# A minibinder against carbon monoxide dehydrogenase

The target was carbon monoxide dehydrogenase from an Acidobacteriota bacterium, possibly a single domain of it.

Target sequence: MDVSATYTFAAPKDQVWALLIDPAVIGTCLPGCESMEQIGPDRYKATITIRIAAITGKYEGTVEMTDKHEPSGYTLVVEGKGKPGFVKGSATVSLDDADDKTTTAVNVVGKAQVGGTIARVGQRLLGSVSKMMMDRFFTCLQERVNTTPERAS

Starting binder: GPEIDFDFDLDEEEEAEFVQIMAQIIDLFFENGGDEDSEEKFEELVRKIYKLVYENRGGDPNDEEKFESLKRFLKEFVQFLYLFYLLFFFV

Modelled complex:
Amino acid sequence: MDVSATYTFAAPKDQVWALLIDPAVIGTCLPGCESMEQIGPDRYKATITIRIAAITGKYEGTVEMTDKHEPSGYTLVVEGKGKPGFVKGSATVSLDDADDKTTTAVNVVGKAQVGGTIARVGQRLLGSVSKMMMDRFFTCLQERVNTTPERAS
Amino acid sequence: GPEIDFDFDLDEEEEAEFVQIMAQIIDLFFENGGDEDSEEKFEELVRKIYKLVYENRGGDPNDEEKFESLKRFLKEFVQFLYLFYLLFFFV
């Protein structure tokens, strides 16, 4: 499964970088995320609880940041397993000044391997749903920049 | 891989509808906390998916076993997509 997008932020690159690498800020834009725990240098464990119609799921996975070039880019390497299948993949995030350094373009290019029963949905449809989720996440981050980029401290 | 009775080979218009329904399902997961109204709304959305991937492909609109199977699959699908989604954006 492949996804890519570009998102424009109304802030300088250093400010957007600080927002993207702050787990507390990221957590406010990921509904259902209950905790993010650093388990090593650039490694995090996330716990997710999902509730609907009296069904509760708990999922855990790991994220590792590699190729970190502050304030311009990094790569995330991710793994997760659950009963219906697994995900393993990576996403490269790069930041470029747009216009007069008052805006920043964030470019995301991701690849993932998905296995188990859910893989029968197909790569195109998985990609489309993943893009929708990614758009919602980055829209949330854009709102944080526009209203209160530093109040999360 | 496992055989699934549902057909996810959607055209462009059907794919857009599928994605919009999935967006509503995700919103429901995170807005309501799992009360009875949330379950009824979830089943309404599952019925729309059932039409796209089964009824419109010649499937029986009244097959309650297939409907419950799709509902279970979609619950797992959203949970798995959410795990995948979160794992890509953690730092």

Every structure and binding effect described here was predicted by computation, not measured.

## The third helix and its flanks

Predicted binding after swapping the binder's Phe73 to Trp and Tyr82 to Val was worse than that of the starting design, which remained the running best. Phe73 had touched the target's Thr117, Ile118 and Val121; Trp kept only Val121. Valine, short and lacking a hydroxyl, gave up Tyr82's hydrogen bonds to the target backbone at Pro31 and Gly32. Either loss could have been responsible.

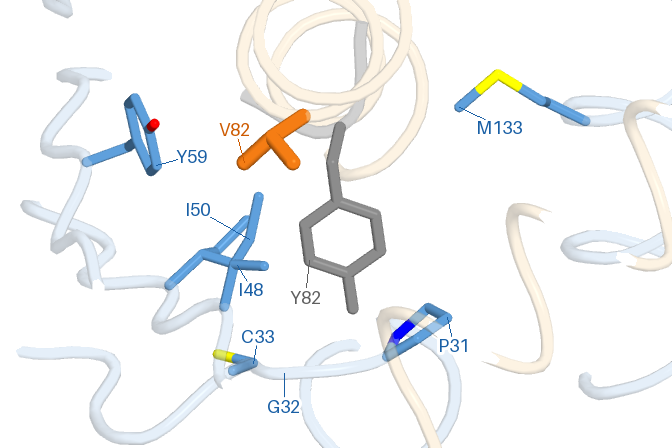
Tyr82 to Val near the target's Pro31, Gly32 and Ile50, with the old side chain gray, the new one orange and target residues blue. Only one of the repeated predictions is pictured each time, with dashes for its possible hydrogen bonds; only those that persist from model to model count as bonds in the text.

With Leu10 to Lys and Asp27 to Arg, modelled binding dropped sharply. The loop residue Leu10 had lain against the target's Leu125 and made a backbone hydrogen bond to Arg124; lysine held neither. In the first helix, reversing the charge of Asp27 broke its salt bridge to the target's Arg136, leaving the arginine against Met132. The whole binder shifted.

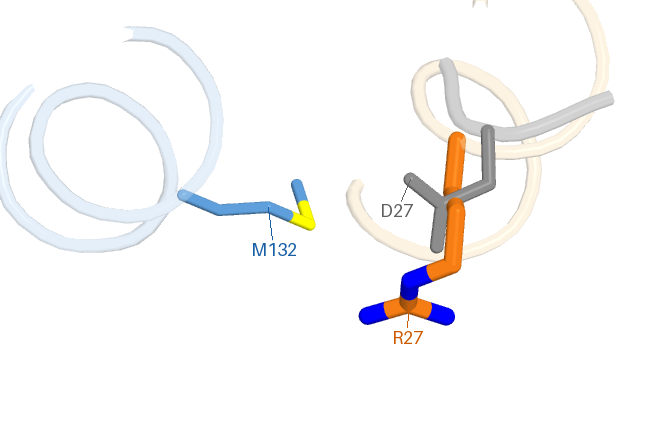
Asp27 to Arg by the target's Met132, with the old binder laid onto the new pose.

The mutant with Leu81 to Arg and Phe88 to Tyr was probably a far worse binder. Both residues gained contacts: arginine hydrogen-bonded to the target's Ser130, and tyrosine reached Val3 and Met134. However, a charge now lay by the target's Leu126 and Met133, where leucine had rested on Val129, and burying it may have outweighed those gains.

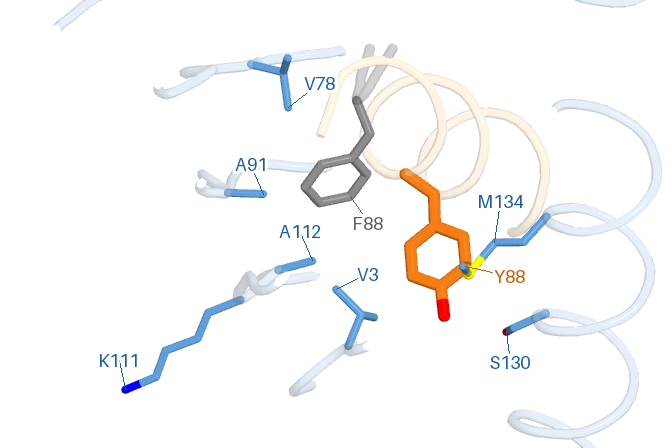
Phe88 to Tyr near the target's Val3 and Met134.

After Pro2 to Gln and Phe29 to Val, computed binding was on par with the running best. Position 2 had no lasting hold on the target in either form. Valine lost the ring's contact with the target's Ile50 but kept Ile52, apparently enough here.

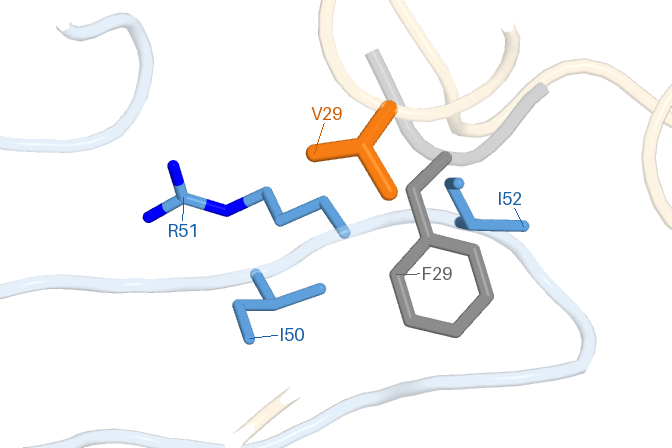
Phe29 to Val beside the target's Ile50 and Ile52.

Swapping Phe80 to Met and Tyr82 to Val lowered predicted binding. Methionine left the target's Val114 for Pro84, Gly85 and Phe86, while valine touched only Ile50. Tyr82's backbone hydrogen bonds had now vanished in two poorer mutants, suggesting that they mattered, although neither isolated the swap.

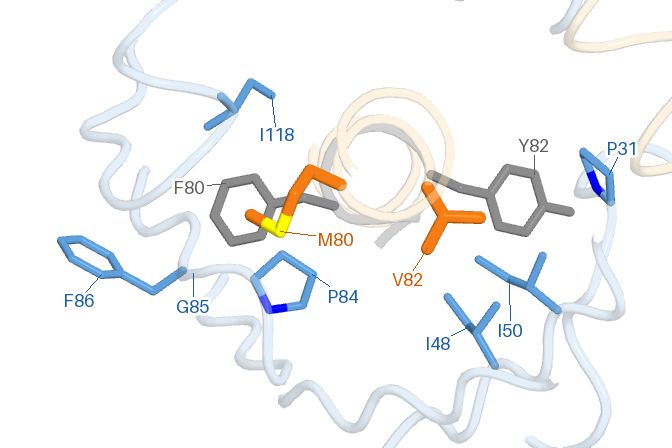
Phe80 to Met and Tyr82 to Val, with the target's Pro31, Ile50, Pro84 and Phe86.

## The hydrophobic core and its rim

Leu81 to Met with Leu83 to Phe probably made a better binder, and this mutant became the running best. In the third helix, methionine kept the target's Val129 and extended to Ser130 and Met133, without arginine's charge. Phenylalanine retained the target's Tyr59 and Gly80, exchanging Lys81 for Ile48 and Glu60. Fuller nonpolar packing was a plausible cause, though the credit could not be divided.

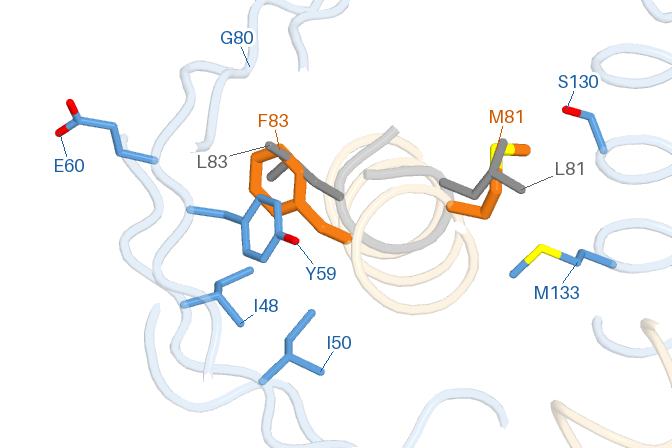
Leu81 to Met and Leu83 to Phe among the target's Ile48, Tyr59, Ser130 and Met133.

Predicted binding after Phe89 to Ile and Phe90 to Tyr matched the running best, which was kept. Near the binder's C-terminus, isoleucine lost the target's Met134 and Phe138 but held Leu30 and Phe137 and added Ile26. Tyrosine stayed on the target's Ile26, Cys33 and Met36, so both sites remained largely covered.

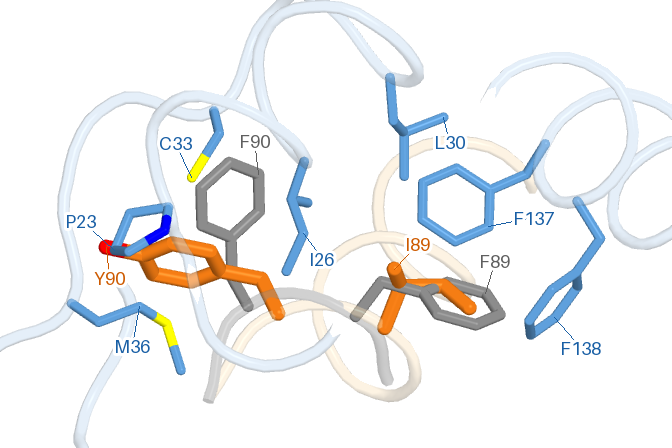
Phe89 to Ile and Phe90 to Tyr by the target's Ile26, Leu30, Met36 and Phe137.

With Leu10 to Phe and Glu39 to Tyr, modelled binding held steady. Unlike lysine, phenylalanine preserved both the packing on the target's Leu125 and the backbone bond to Arg124, consistent with a preference for nonpolar residues. In the second helix, tyrosine settled on the target's Ala53, which glutamate had only grazed, with no evident benefit.

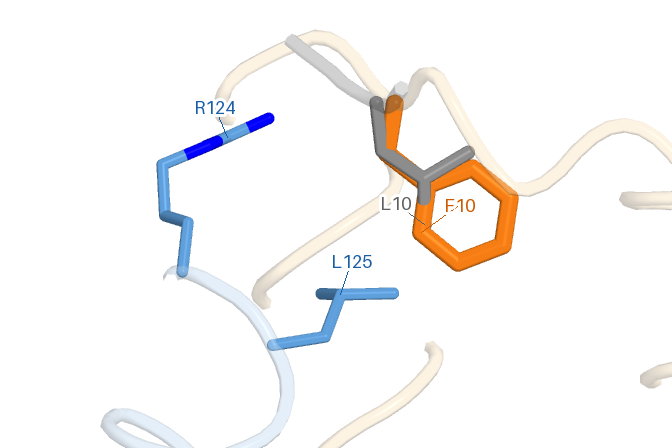
Leu10 to Phe beside the target's Arg124 and Leu125.

The mutant with Met81 to Arg and Phe83 to Arg was probably a much weaker binder. Arg81 moved to the target's Ile118 and Leu126, Arg83 lost all stable contact, and the binder sat differently. These largely nonpolar sites seemed to offer little compensation for stripping water from charged groups.

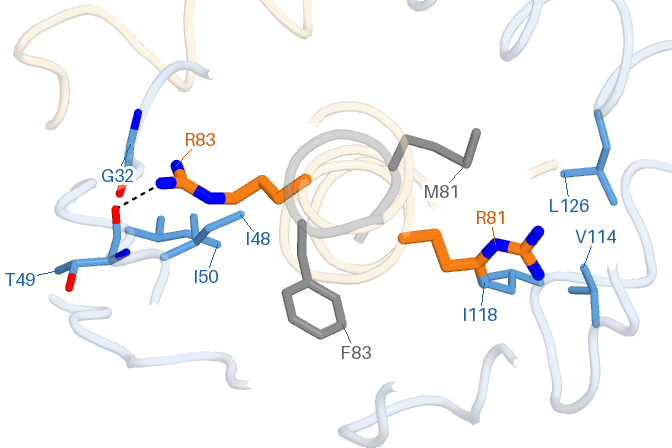
Met81 to Arg and Phe83 to Arg near the target's Ile48, Ile118 and Leu126.

After Glu39 to Tyr and Phe80 to Ala, computed binding was comparable to the running best. Tyrosine again met the target's Ala53. Alanine kept the target's Tyr59 and Ile118 but surrendered Gly85, Phe86, Val87 and Val114. The contacts did not explain why so large a loss was tolerated.

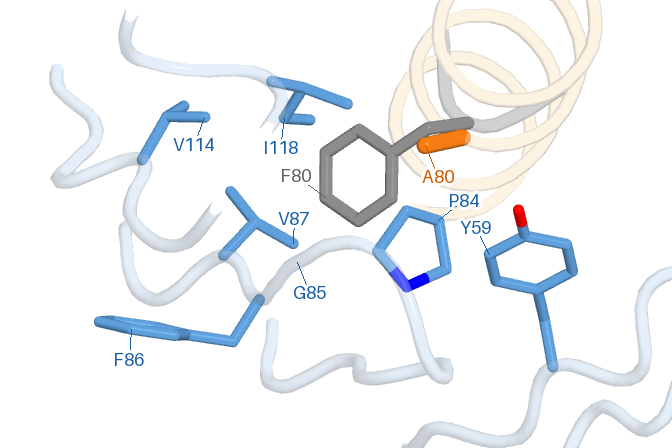
Phe80 to Ala with the target's Tyr59, Phe86, Val114 and Ile118.

## Polar contacts and the C-terminal end

Swapping Gln79 to Ser and Tyr85 to Phe left predicted binding about level. Serine lost glutamine's hydrogen bonds to the target backbone at Ile50 and Ile55 but still bonded to Tyr59. Phenylalanine gave up the bond to the target's Ser130 backbone while staying on Met133 and Met134. The lost bonds appeared dispensable.

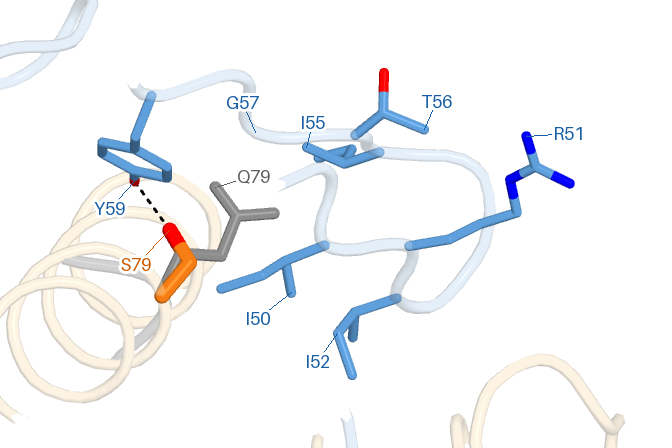
Gln79 to Ser beside the target's Ile50, Ile55 and Tyr59.

Glu15 to Ser with Phe88 to Tyr was probably neutral for binding. In the first helix, serine replaced a salt bridge to the target's Arg124 with a hydrogen bond and let go of Leu125 and Ser128. Tyrosine added bonds to the target backbone at Ser90 and Lys111, so the swaps may have offset each other. Its tolerance here pointed to Arg81 as the likelier cause when the two were paired earlier.

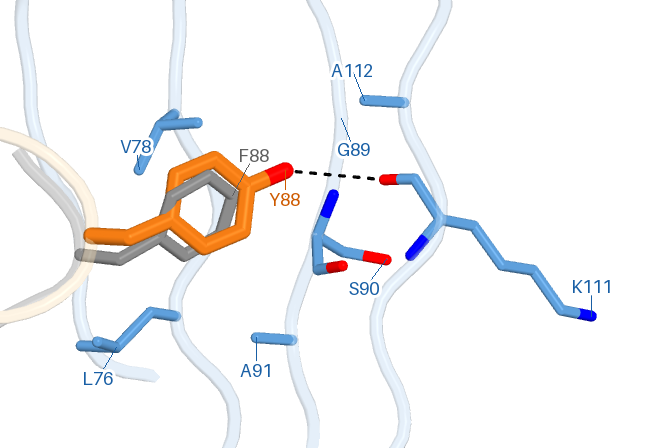
Phe88 to Tyr near the target's Val78, Ser90 and Lys111.

Predicted binding after Tyr85 to His and Phe90 to His was better, and this mutant took over as the running best. His85 kept the bond to the target's Ser130 backbone and added one to its side chain. His90 stayed on the target's Ile26 and Cys33 and bonded to the Leu30 backbone. Compact rings able both to pack and to hydrogen-bond seemed to suit these sites, though neither swap was tested alone.

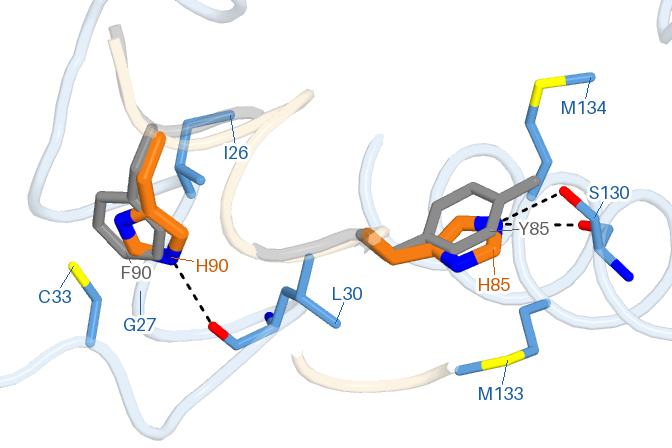
Tyr85 to His and Phe90 to His with the target's Ile26, Leu30, Cys33 and Ser130.

With Gln79 to Ser and Phe84 to Ala, modelled binding changed little, and the running best stood. Serine again kept its bond to the target's Tyr59. Alanine lost the target's Met1 and Ala112 and scarcely reached Val87, at no apparent cost; the contacts gave no clear reason.

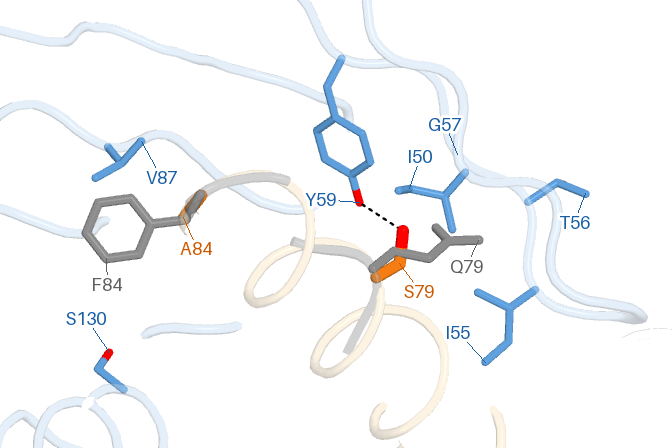
Gln79 to Ser and Phe84 to Ala near the target's Tyr59 and Val87.

## Packing along the first and third helices

Phe18 to Tyr with Met22 to Glu probably made a far worse binder. Tyrosine kept the target's Leu125 but lost Val129, while glutamate pressed on Val129 and Met132, which methionine had only brushed. Polar groups, especially a carboxylate, were likely costly against this greasy helix face. The binder's Glu15 also lost its hold on the target's Ser128.

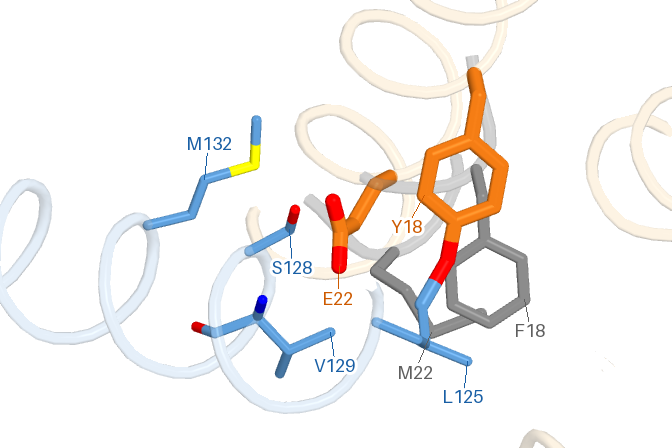
Phe18 to Tyr and Met22 to Glu against the target's Leu125, Val129 and Met132.

After Phe77 to Met and Tyr82 to Trp, computed binding fell far below the running best. Methionine kept most of Phe77's contacts, losing the target's Val121. Tryptophan abandoned the target's Leu30, Pro31, Ile50 and Met133 for Thr47 and Ile48. Like valine, it missed the Pro31 backbone bond, suggesting that tyrosine's reach and hydroxyl mattered more than bulk.

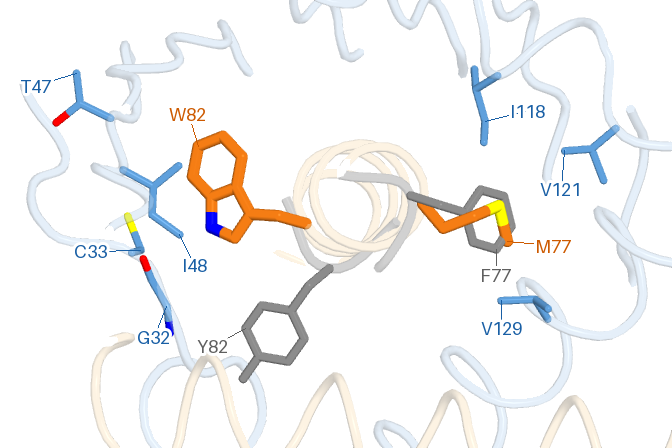
Phe77 to Met and Tyr82 to Trp with the target's Thr47, Ile48, Ile118 and Val121.

## What the target wants

The best design carried Leu81 to Met, Leu83 to Phe, Tyr85 to His and Phe90 to His. It was predicted to bind far better than the start, with a confidently modelled interface.

Final binder: GPEIDFDFDLDEEEEAEFVQIMAQIIDLFFENGGDEDSEEKFEELVRKIYKLVYENRGGDPNDEEKFESLKRFLKEFVQFMYFFHLLFFHV

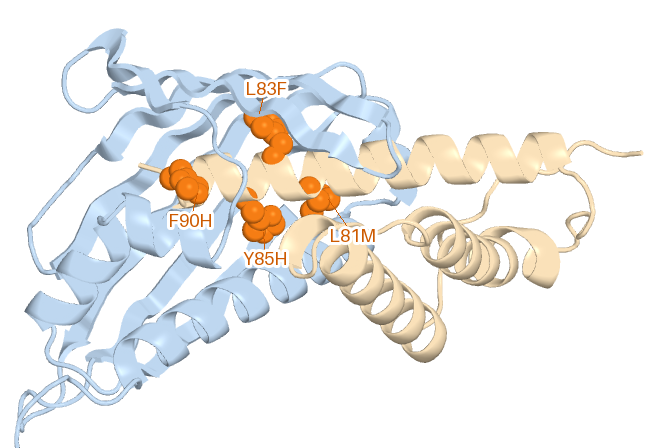
The final complex, target pale blue and binder pale orange, with side chains that differ from the start as orange spheres.

The predictions favored an interface carried by the binder's third helix: Met81 and Phe83 for nonpolar packing, Tyr82 bonded to the target's Pro31 backbone, and histidines at 85 and in the following loop at 90, bonded to the target's Ser130 and Leu30. They also supported keeping Phe73 and Phe77, nonpolar residues at binder positions 10, 18 and 22, and Asp27 opposite the target's Arg136. Because swaps came in pairs, each preference remained an inference.

Smaller side chains were tolerated at binder positions 15, 29, 79, 80, 84 and 89. The predictions argued against replacing Tyr82, reversing the charge at 27 and, most consistently, placing charges on the target's hydrophobic surface from binder positions 10, 22, 81 or 83.